A binder at this site on the DUF2750 domain-containing protein has to satisfy two kinds of chemistry at once. Methionines and other nonpolar side chains offer a greasy surface, while aspartates and arginines close by need either water or a polar partner. How well a nanobody handles this is judged here by a model's assessment of the interface, so all structures and outcomes are computed, not measured.

Target sequence: MSTVEIEVANFYREVAQTQTIWSIKDDVGFPAPIGGKGKRAMPFWSSKARAAEEIANVPSFKGFEPVAIAWDVFTQQMLPGMERDGLLAGVNWSSITAVSVDVTPSELKASVEQAVQQ

Starting nanobody: QVQLQESGGGTVQPGGSLKLSCSAAPERSFSGKGVGWFRQAPGQEREFVAGIGGYTGNTYYADSVKGRFTISRDNAMNAVYLQMNSVKAEDTAVYYCAASFFGFFYSDPEDYDYWGQGTQVTVSS

Co-folded model of the target and the binder:
């Protein structure tokens, strides 16, 4: 499996296991840069360490800090807003390992929930 | 913490125009955040007026103001504006801007976490 495939699989498994999804936030809110598909994507990570590493390596993330989001908060509060705004969700983005996968919020939810049912 | 402040309220004649501003402090720009404008007349609940999505910039309007009010964002000024045209007596209210913790637009005031202090708009001849 490629590094990308491994990191995407780890994302779903780790979020399912911890019931926690990580993003980054500054004083005003969450970032949603334009991703490789030309659509805005809000980034998420399966661990604090992954989020912190990307903050350290991406100059435009200066001033952001990792934030833990409970899975039920994500699905009930963030996901509907992301869908309304037409945002994608970034999955374990890493400038170091070149992970830049974006998925729909519904696809992210379905994949995490499938991993729970193991 | 996000702190919101409205400005631009005042007295305006029926059929006139007024421009309200909403600003946030402290502000670090990555993209604008979603803002909802709400209003409250004496003895009434807060009602939705207009909103702008922070991530995509889509705009939303209550039927009562559609075609008369315009919401816009100026990222360079870190501000959201409500241009009120063709104002009517029923537009008299305290106007509030609001933002949610996650930065999305919502039409329900209960979905917002940060509120400004409000600015009075009075439509009178």
């Amino acid at each position: 499996m490629s590094t990308v495939e491994i990191e995407v699989a780890n994302f779903y498994r780790e979020v399912a296991q911890t019931q926690t999804i990580w993003s980054i936030k500054d004083d005003v809110g969450f970032p949603a840069p334009i991703g490789g598909k030309g659509k805005r994507a809000m980034p998420f990570w399966s661990s604090k360490a992954r989020a912190a590493e990307e903050i350290a390596n991406v100059p435009s993330f200066k001033g952001f800090e990792p934030v833990a989001i409970a899975w039920d908060v994500f699905t009930q509060q963030m996901l509907p807003g992301m869908e309304r705004d037409g945002l994608l969700a970034g999955v374990n983005w890493s400038s170091i390992t070149a992970v830049s996968v974006d998925v729909t919020p519904s696809e992210l939810k379905a994949s995490v929930e499938q991993a729970v049912q193991q | 913490q996000v702190q919101l402040q409205e400005s631009g309220g005042g007295t305006v004649q029926p059929g006139g125009s007024l421009k309200l501003s909403c600003s946030a402090a402290p502000e670090r720009s990555f993209s604008g955040k979603g803002v909802g404008w709400f209003r409250q007349a004496p003895g009434q609940e807060r009602e939705f007026v207009a909103g702008i999505g922070g991530y995509t910039g889509n705009t939303y309007y209550a039927d009562s103001v559609k075609g008369r009010f315009t919401i816009s964002r100026d990222n360079a000024m870190n501000a959201v504006y409500l241009q009120m045209n063709s104002v009517k007596a029923e537009d008299t209210a305290v106007y509030y801007c609001a933002a949610s913790f996650f930065g999305f637009f919502y039409s329900d005031p209960e979905d917002y976490d940060y509120w400004g202090q409000g600015t009075q708009v009075t439509v009178s001849s």

Numbering runs sequentially along each chain, with no antibody scheme. Every swap is in the nanobody, mostly within reach of the target through the loops CDR1, CDR2 and CDR3. Each mutant is made from and compared with the current lead, initially the starting design.

What does G53P+Y60R do to the starting design? Predicted affinity decreases sharply. In CDR2, G53 only grazes target D85, while Y60 rests against target R84. Proline restricts the backbone, and arginine could bring positive charge near R84, so either swap might be responsible. The model cannot place the mutant confidently, leaving its contacts unknown.

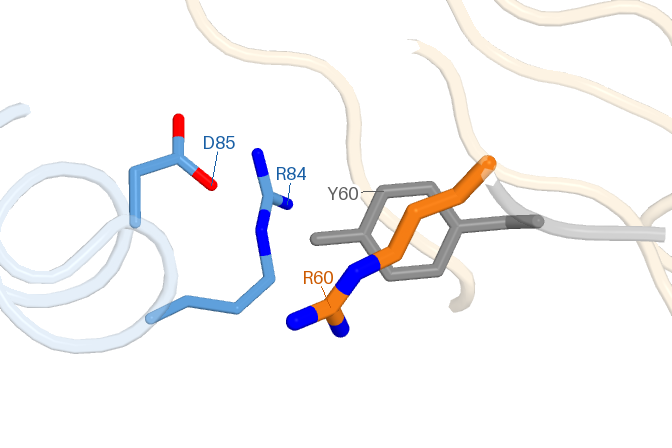
Y60R near target R84 and D85, with the old side chain gray, the new one orange and target residues blue. The close-ups each come from a single predicted structure, whose polar contacts are dashed; only those that persist from model to model count as bonds in the text.

How does R28K+F102M compare? It ranks lower. R28 in CDR1 forms a salt bridge with target D27, and F102 in CDR3 lies against target F30, V73, Q77 and M78. Lysine keeps the charge and methionine stays nonpolar, but neither keeps the original shape. That may matter, though no reliable pose emerges to show which contact suffers.

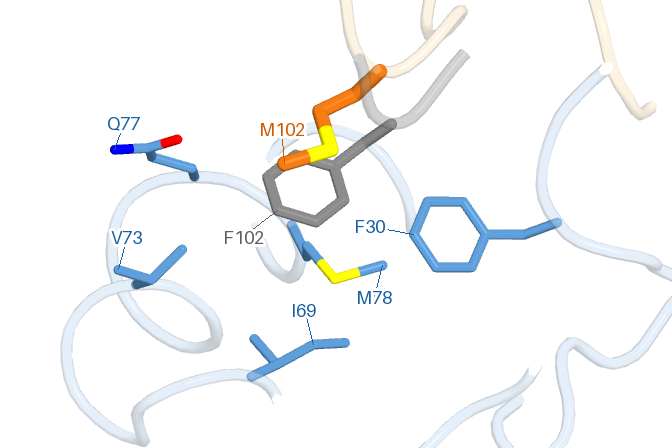
F102M with target F30, I69, V73, Q77 and M78.

What happens with Y60E+F104H? The mutant is much less likely to bind, by the model, and its position on the target is uncertain. Besides removing the Y60 ring from target R84, it changes CDR3's F104, which sits among target M42, M78, G81, M82 and L87. A polar histidine plausibly suits that greasy patch poorly, although the pair does not separate the two effects.

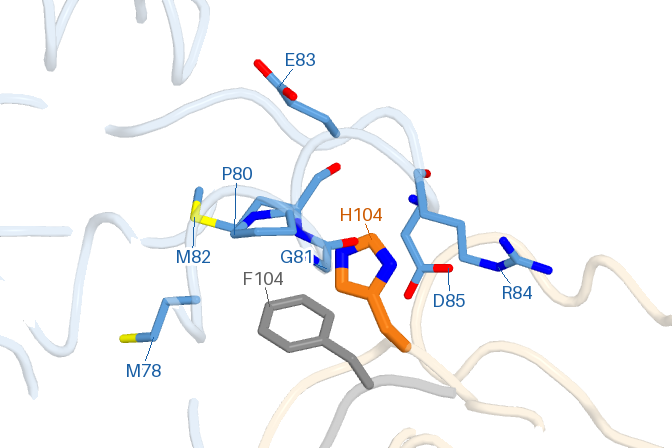
F104H, laid onto the earlier design's pose, with target M78, G81, M82, R84 and D85 among the residues drawn.

What about G53I+F101L? Computed binding goes down steeply. The original residues make only glancing contacts, G53 with target D85 and CDR3's F101 with target K25. Isoleucine may crowd the aspartate, or the ring at 101 may matter more than its light touch suggests. Without a dependable pose, both remain guesses.

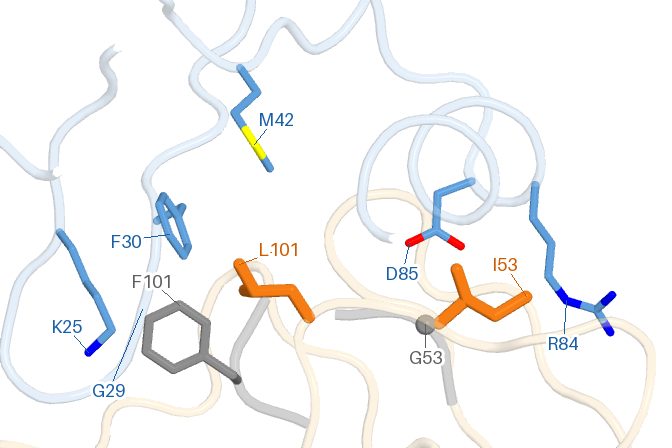
G53I+F101L, laid onto the earlier design's pose, near target K25, F30, R84 and D85.

Where does K33H+F102R land? It ranks far lower, with no settled binding position. K33 in CDR1 merely brushes target V28 and G29, whereas F102 covers the largely nonpolar surface around target F30, V73 and M78. Putting a charge on that surface is the likelier cost, but the histidine could contribute.

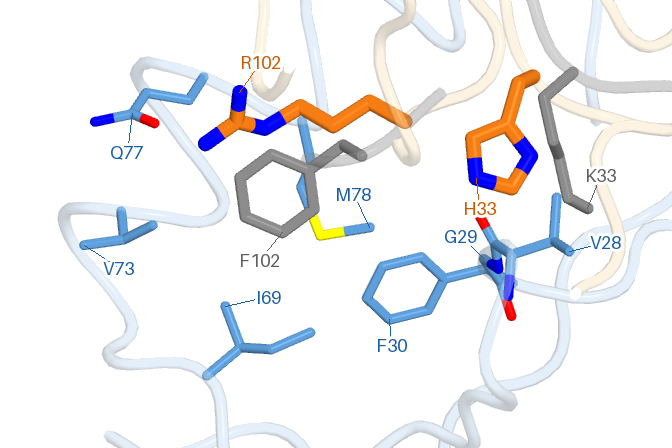
K33H+F102R, laid onto the earlier design's pose, near target V28, F30, V73 and M78.

What follows from P26I+Y55L? The pair is predicted to weaken binding greatly. P26 in CDR1 has no lasting contact with the target, though proline can shape a loop. Y55 in CDR2 lies against target A32, M42 and L87 and makes a backbone hydrogen bond with target R40. Leucine may fit there less well, but the mutant's placement is too uncertain to tell. The starting design remains the current lead.

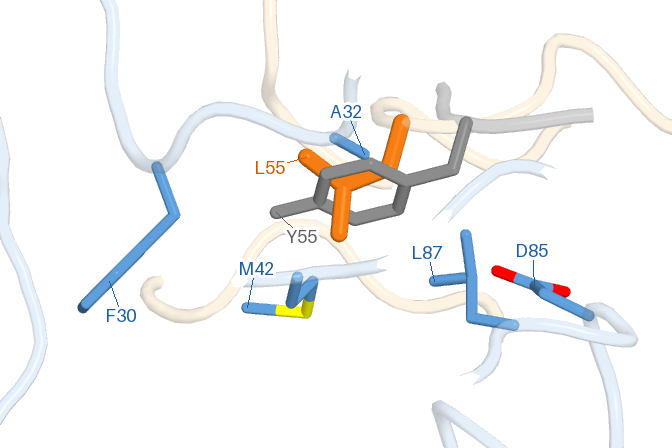
Y55L with target F30, A32, M42, D85 and L87.

What does G53S do on its own? Predicted affinity increases. Where glycine hardly reaches target D85, serine forms a hydrogen bond with it. Nanobody Y60 also gains a hydrogen bond to D85, while F104 loses contact with target L87. A small hydroxyl-bearing side chain seems well matched to this carboxylate, offering a partner without the bulk of isoleucine or the rigidity of proline. G53S is carried forward in the current lead.

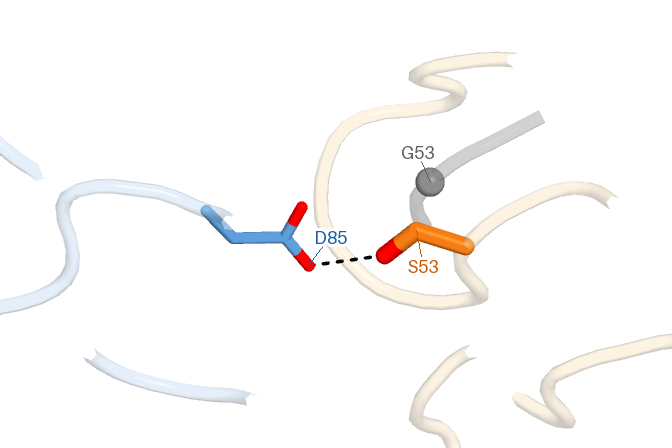
G53S beside target D85.

How does F104W fare in this background? Computed binding falls a long way, and the model finds no convincing pose. In the current lead, F104 nestles against target M42, M78, G81 and M82. Tryptophan is also aromatic, but it is larger and carries a polar NH. Since this swap stands alone, it suggests a snug site that is selective about ring size and shape.

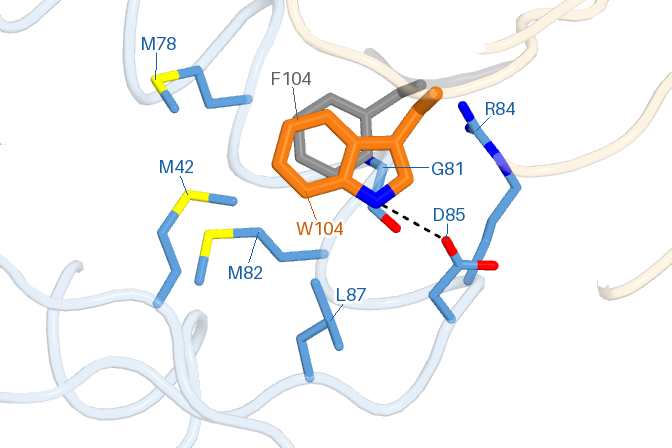
F104W with target M42, M78, G81, M82, R84, D85 and L87.

And Y55L by itself? This mutant is less likely to bind, by the model. Y55 now spans target F30, A32, M42 and L87, of which leucine keeps only F30 and L87. Its neighbor T56 gains contact with L87 but loses a hydrogen bond to target D85. The lost packing or the shift at T56 could account for the decline, and the swap is dropped.

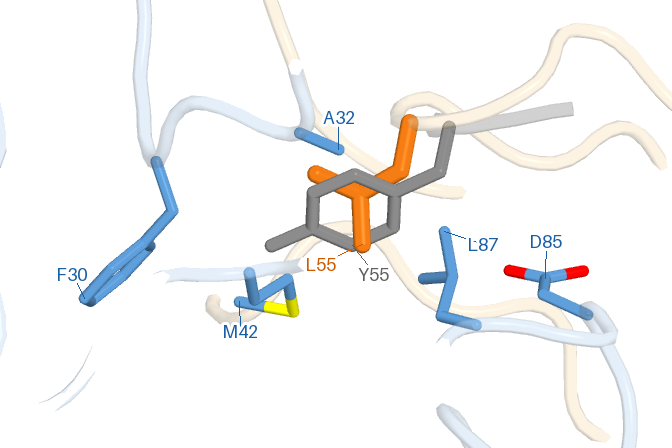
Y55L with target F30, A32, M42, D85 and L87.

What comes of F101L+F104W? Predicted affinity again decreases sharply, with no trustworthy pose. F101 in the current lead lies against target K25 and F30, and F104 against the methionine-rich patch. F104W already causes a large drop alone, so this mutant says little about leucine at 101 except that it brings no rescue.

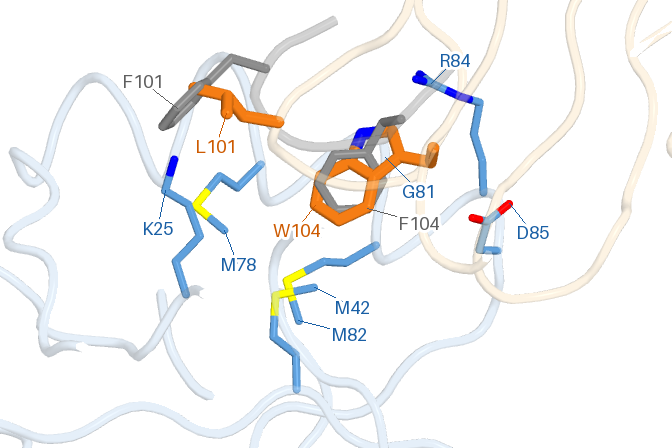
F101L+F104W with target K25, M42, M78, G81, M82, R84 and D85.

How does the model treat S31G+Y55R? It ranks the mutant much lower and cannot position it reliably. S31 in CDR1 only skims target V28, while Y55 sits on nonpolar target F30, A32, M42 and L87. Arginine's charge would find little to pair with among those side chains, although glycine might also loosen CDR1.

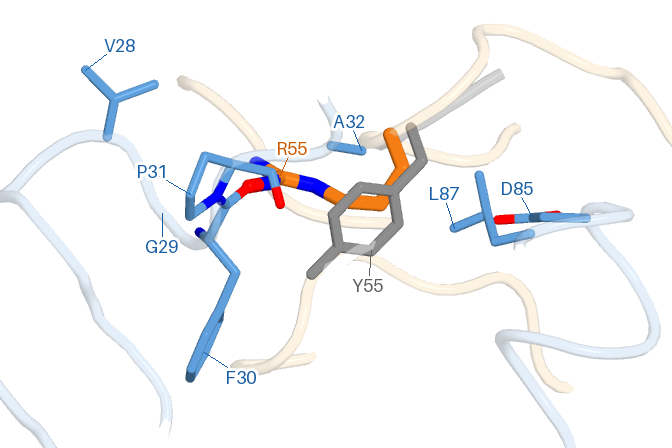
Y55R with target V28, G29, F30, P31, A32, D85 and L87.

What is the effect of N58R+Y60E? Together they are predicted to strengthen binding. N58 in CDR2 scarcely meets target D85, but R58 forms a salt bridge with it. R58 also lies along target R84 and hydrogen bonds to its backbone, despite the nearby like charge. E60 gives up the tyrosine's contacts with R84 and D85 and makes no steady ones of its own.

Elsewhere in the nanobody, F104 gains contact with target D85 and L87, T56 loses its hydrogen bond to D85, and F105 stops packing against R84. The new arginine is an attractive explanation, but neither swap is tested alone. Both enter the current lead.

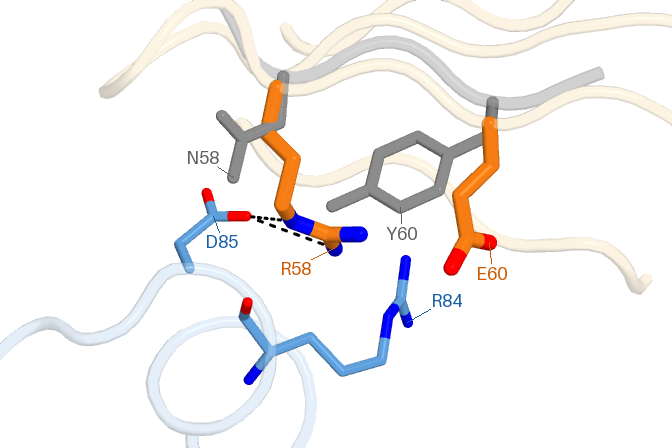
N58R+Y60E with target R84 and D85.

What does G32Y+T56R bring? Computed binding goes down by a wide margin. G32 in CDR1 just touches target V28, and T56 in CDR2 rests against target D85. Tyrosine adds considerable bulk, while a second arginine might crowd R58 around the same aspartate. No clear pose is available to test either idea.

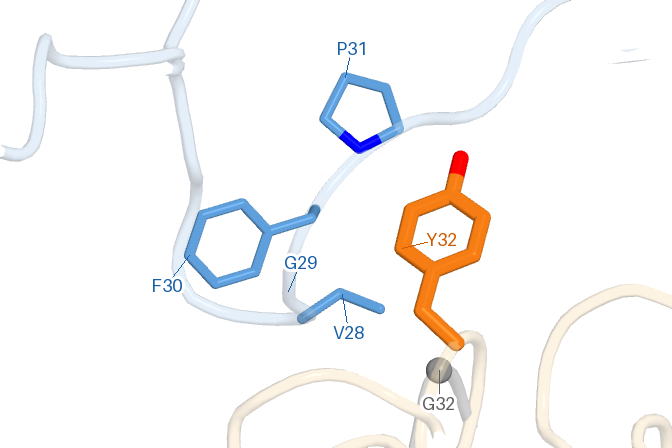
G32Y with target V28, G29, F30 and P31.

How does Y55I+F105I turn out? It is more likely to bind, by the model. Of the tyrosine's packing partners, target F30, A32, M42 and L87, I55 keeps only M42, and it adds a backbone hydrogen bond with target R40. In CDR3, I105 retains the hydrogen bond that F105 makes to the backbone of target R84. Nanobody T56 recovers its hydrogen bond to target D85 and gains contact with L87.

Isoleucine branches closer to the backbone than leucine and may seat CDR2 differently, which would fit their opposite effects on the T56 hydrogen bond. However, the background differs and F105I may contribute. Both swaps join the current lead.

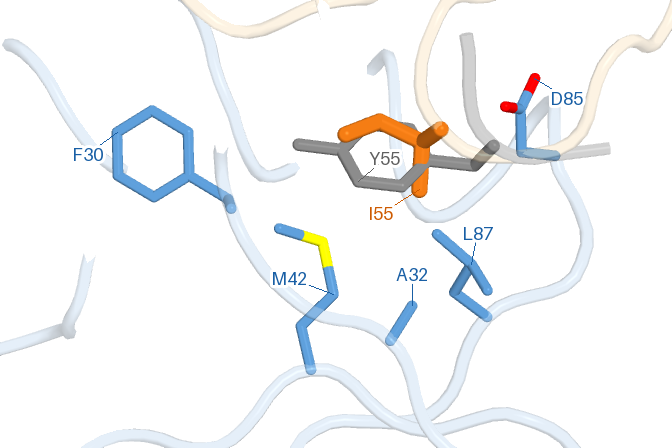
Y55I with target F30, A32, M42, D85 and L87.

What does S31R change? Predicted affinity stays about the same. Serine has only a faint contact with target V28, and arginine packs against it, but forms no salt bridge with nearby target D27. The added contact appears to be worth little, and the swap is not kept.

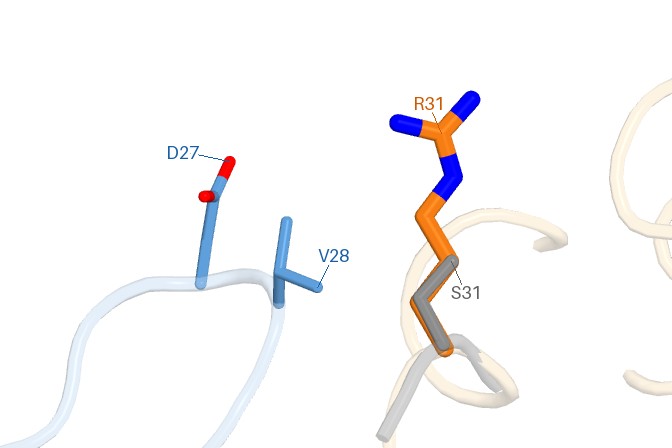
S31R with target D27 and V28.

The best design overall carries G53S+Y55I+N58R+Y60E+F105I. It ranks far higher than the start, and the model is confident of its interface.

Final nanobody: QVQLQESGGGTVQPGGSLKLSCSAAPERSFSGKGVGWFRQAPGQEREFVAGISGITGRTEYADSVKGRFTISRDNAMNAVYLQMNSVKAEDTAVYYCAASFFGFIYSDPEDYDYWGQGTQVTVSS

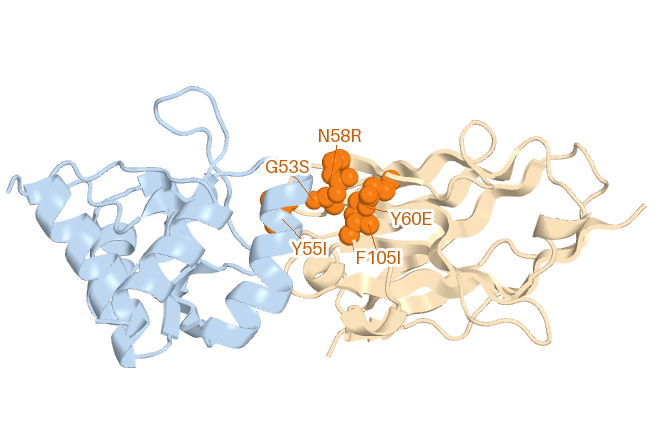
The final complex, with the target pale blue, the nanobody pale orange and side chains that differ from the start shown as orange spheres.

For this target, the predictions favor phenylalanines on the nonpolar surface. Nanobody F104 fits among target M42, M78, G81, M82 and L87, where even tryptophan is costly. F102 covers target F30, I69, V73, Q77 and M78, and F101 lies on target K25 and F30. Every mutant altering these rings ranks lower, though only position 104 is tested alone.

Around target D85, the predictions favor polar partners: a small hydrogen bond donor at 53, threonine at 56 and, as tested alongside E60, arginine at 58. Position 55 appears to need a well-shaped hydrophobic side chain against target M42, with isoleucine favored in combination with I105 and leucine disfavored. The best design also keeps R28's salt bridge to target D27 and hydrogen bonds from I105 and Y106 to the target backbone at R84 and Q77.

The predictions argue against enlarging the ring at 104. More tentatively, because the evidence comes from paired swaps, they discourage histidine there, arginine at 55, 56 or 102, and proline or isoleucine at 53.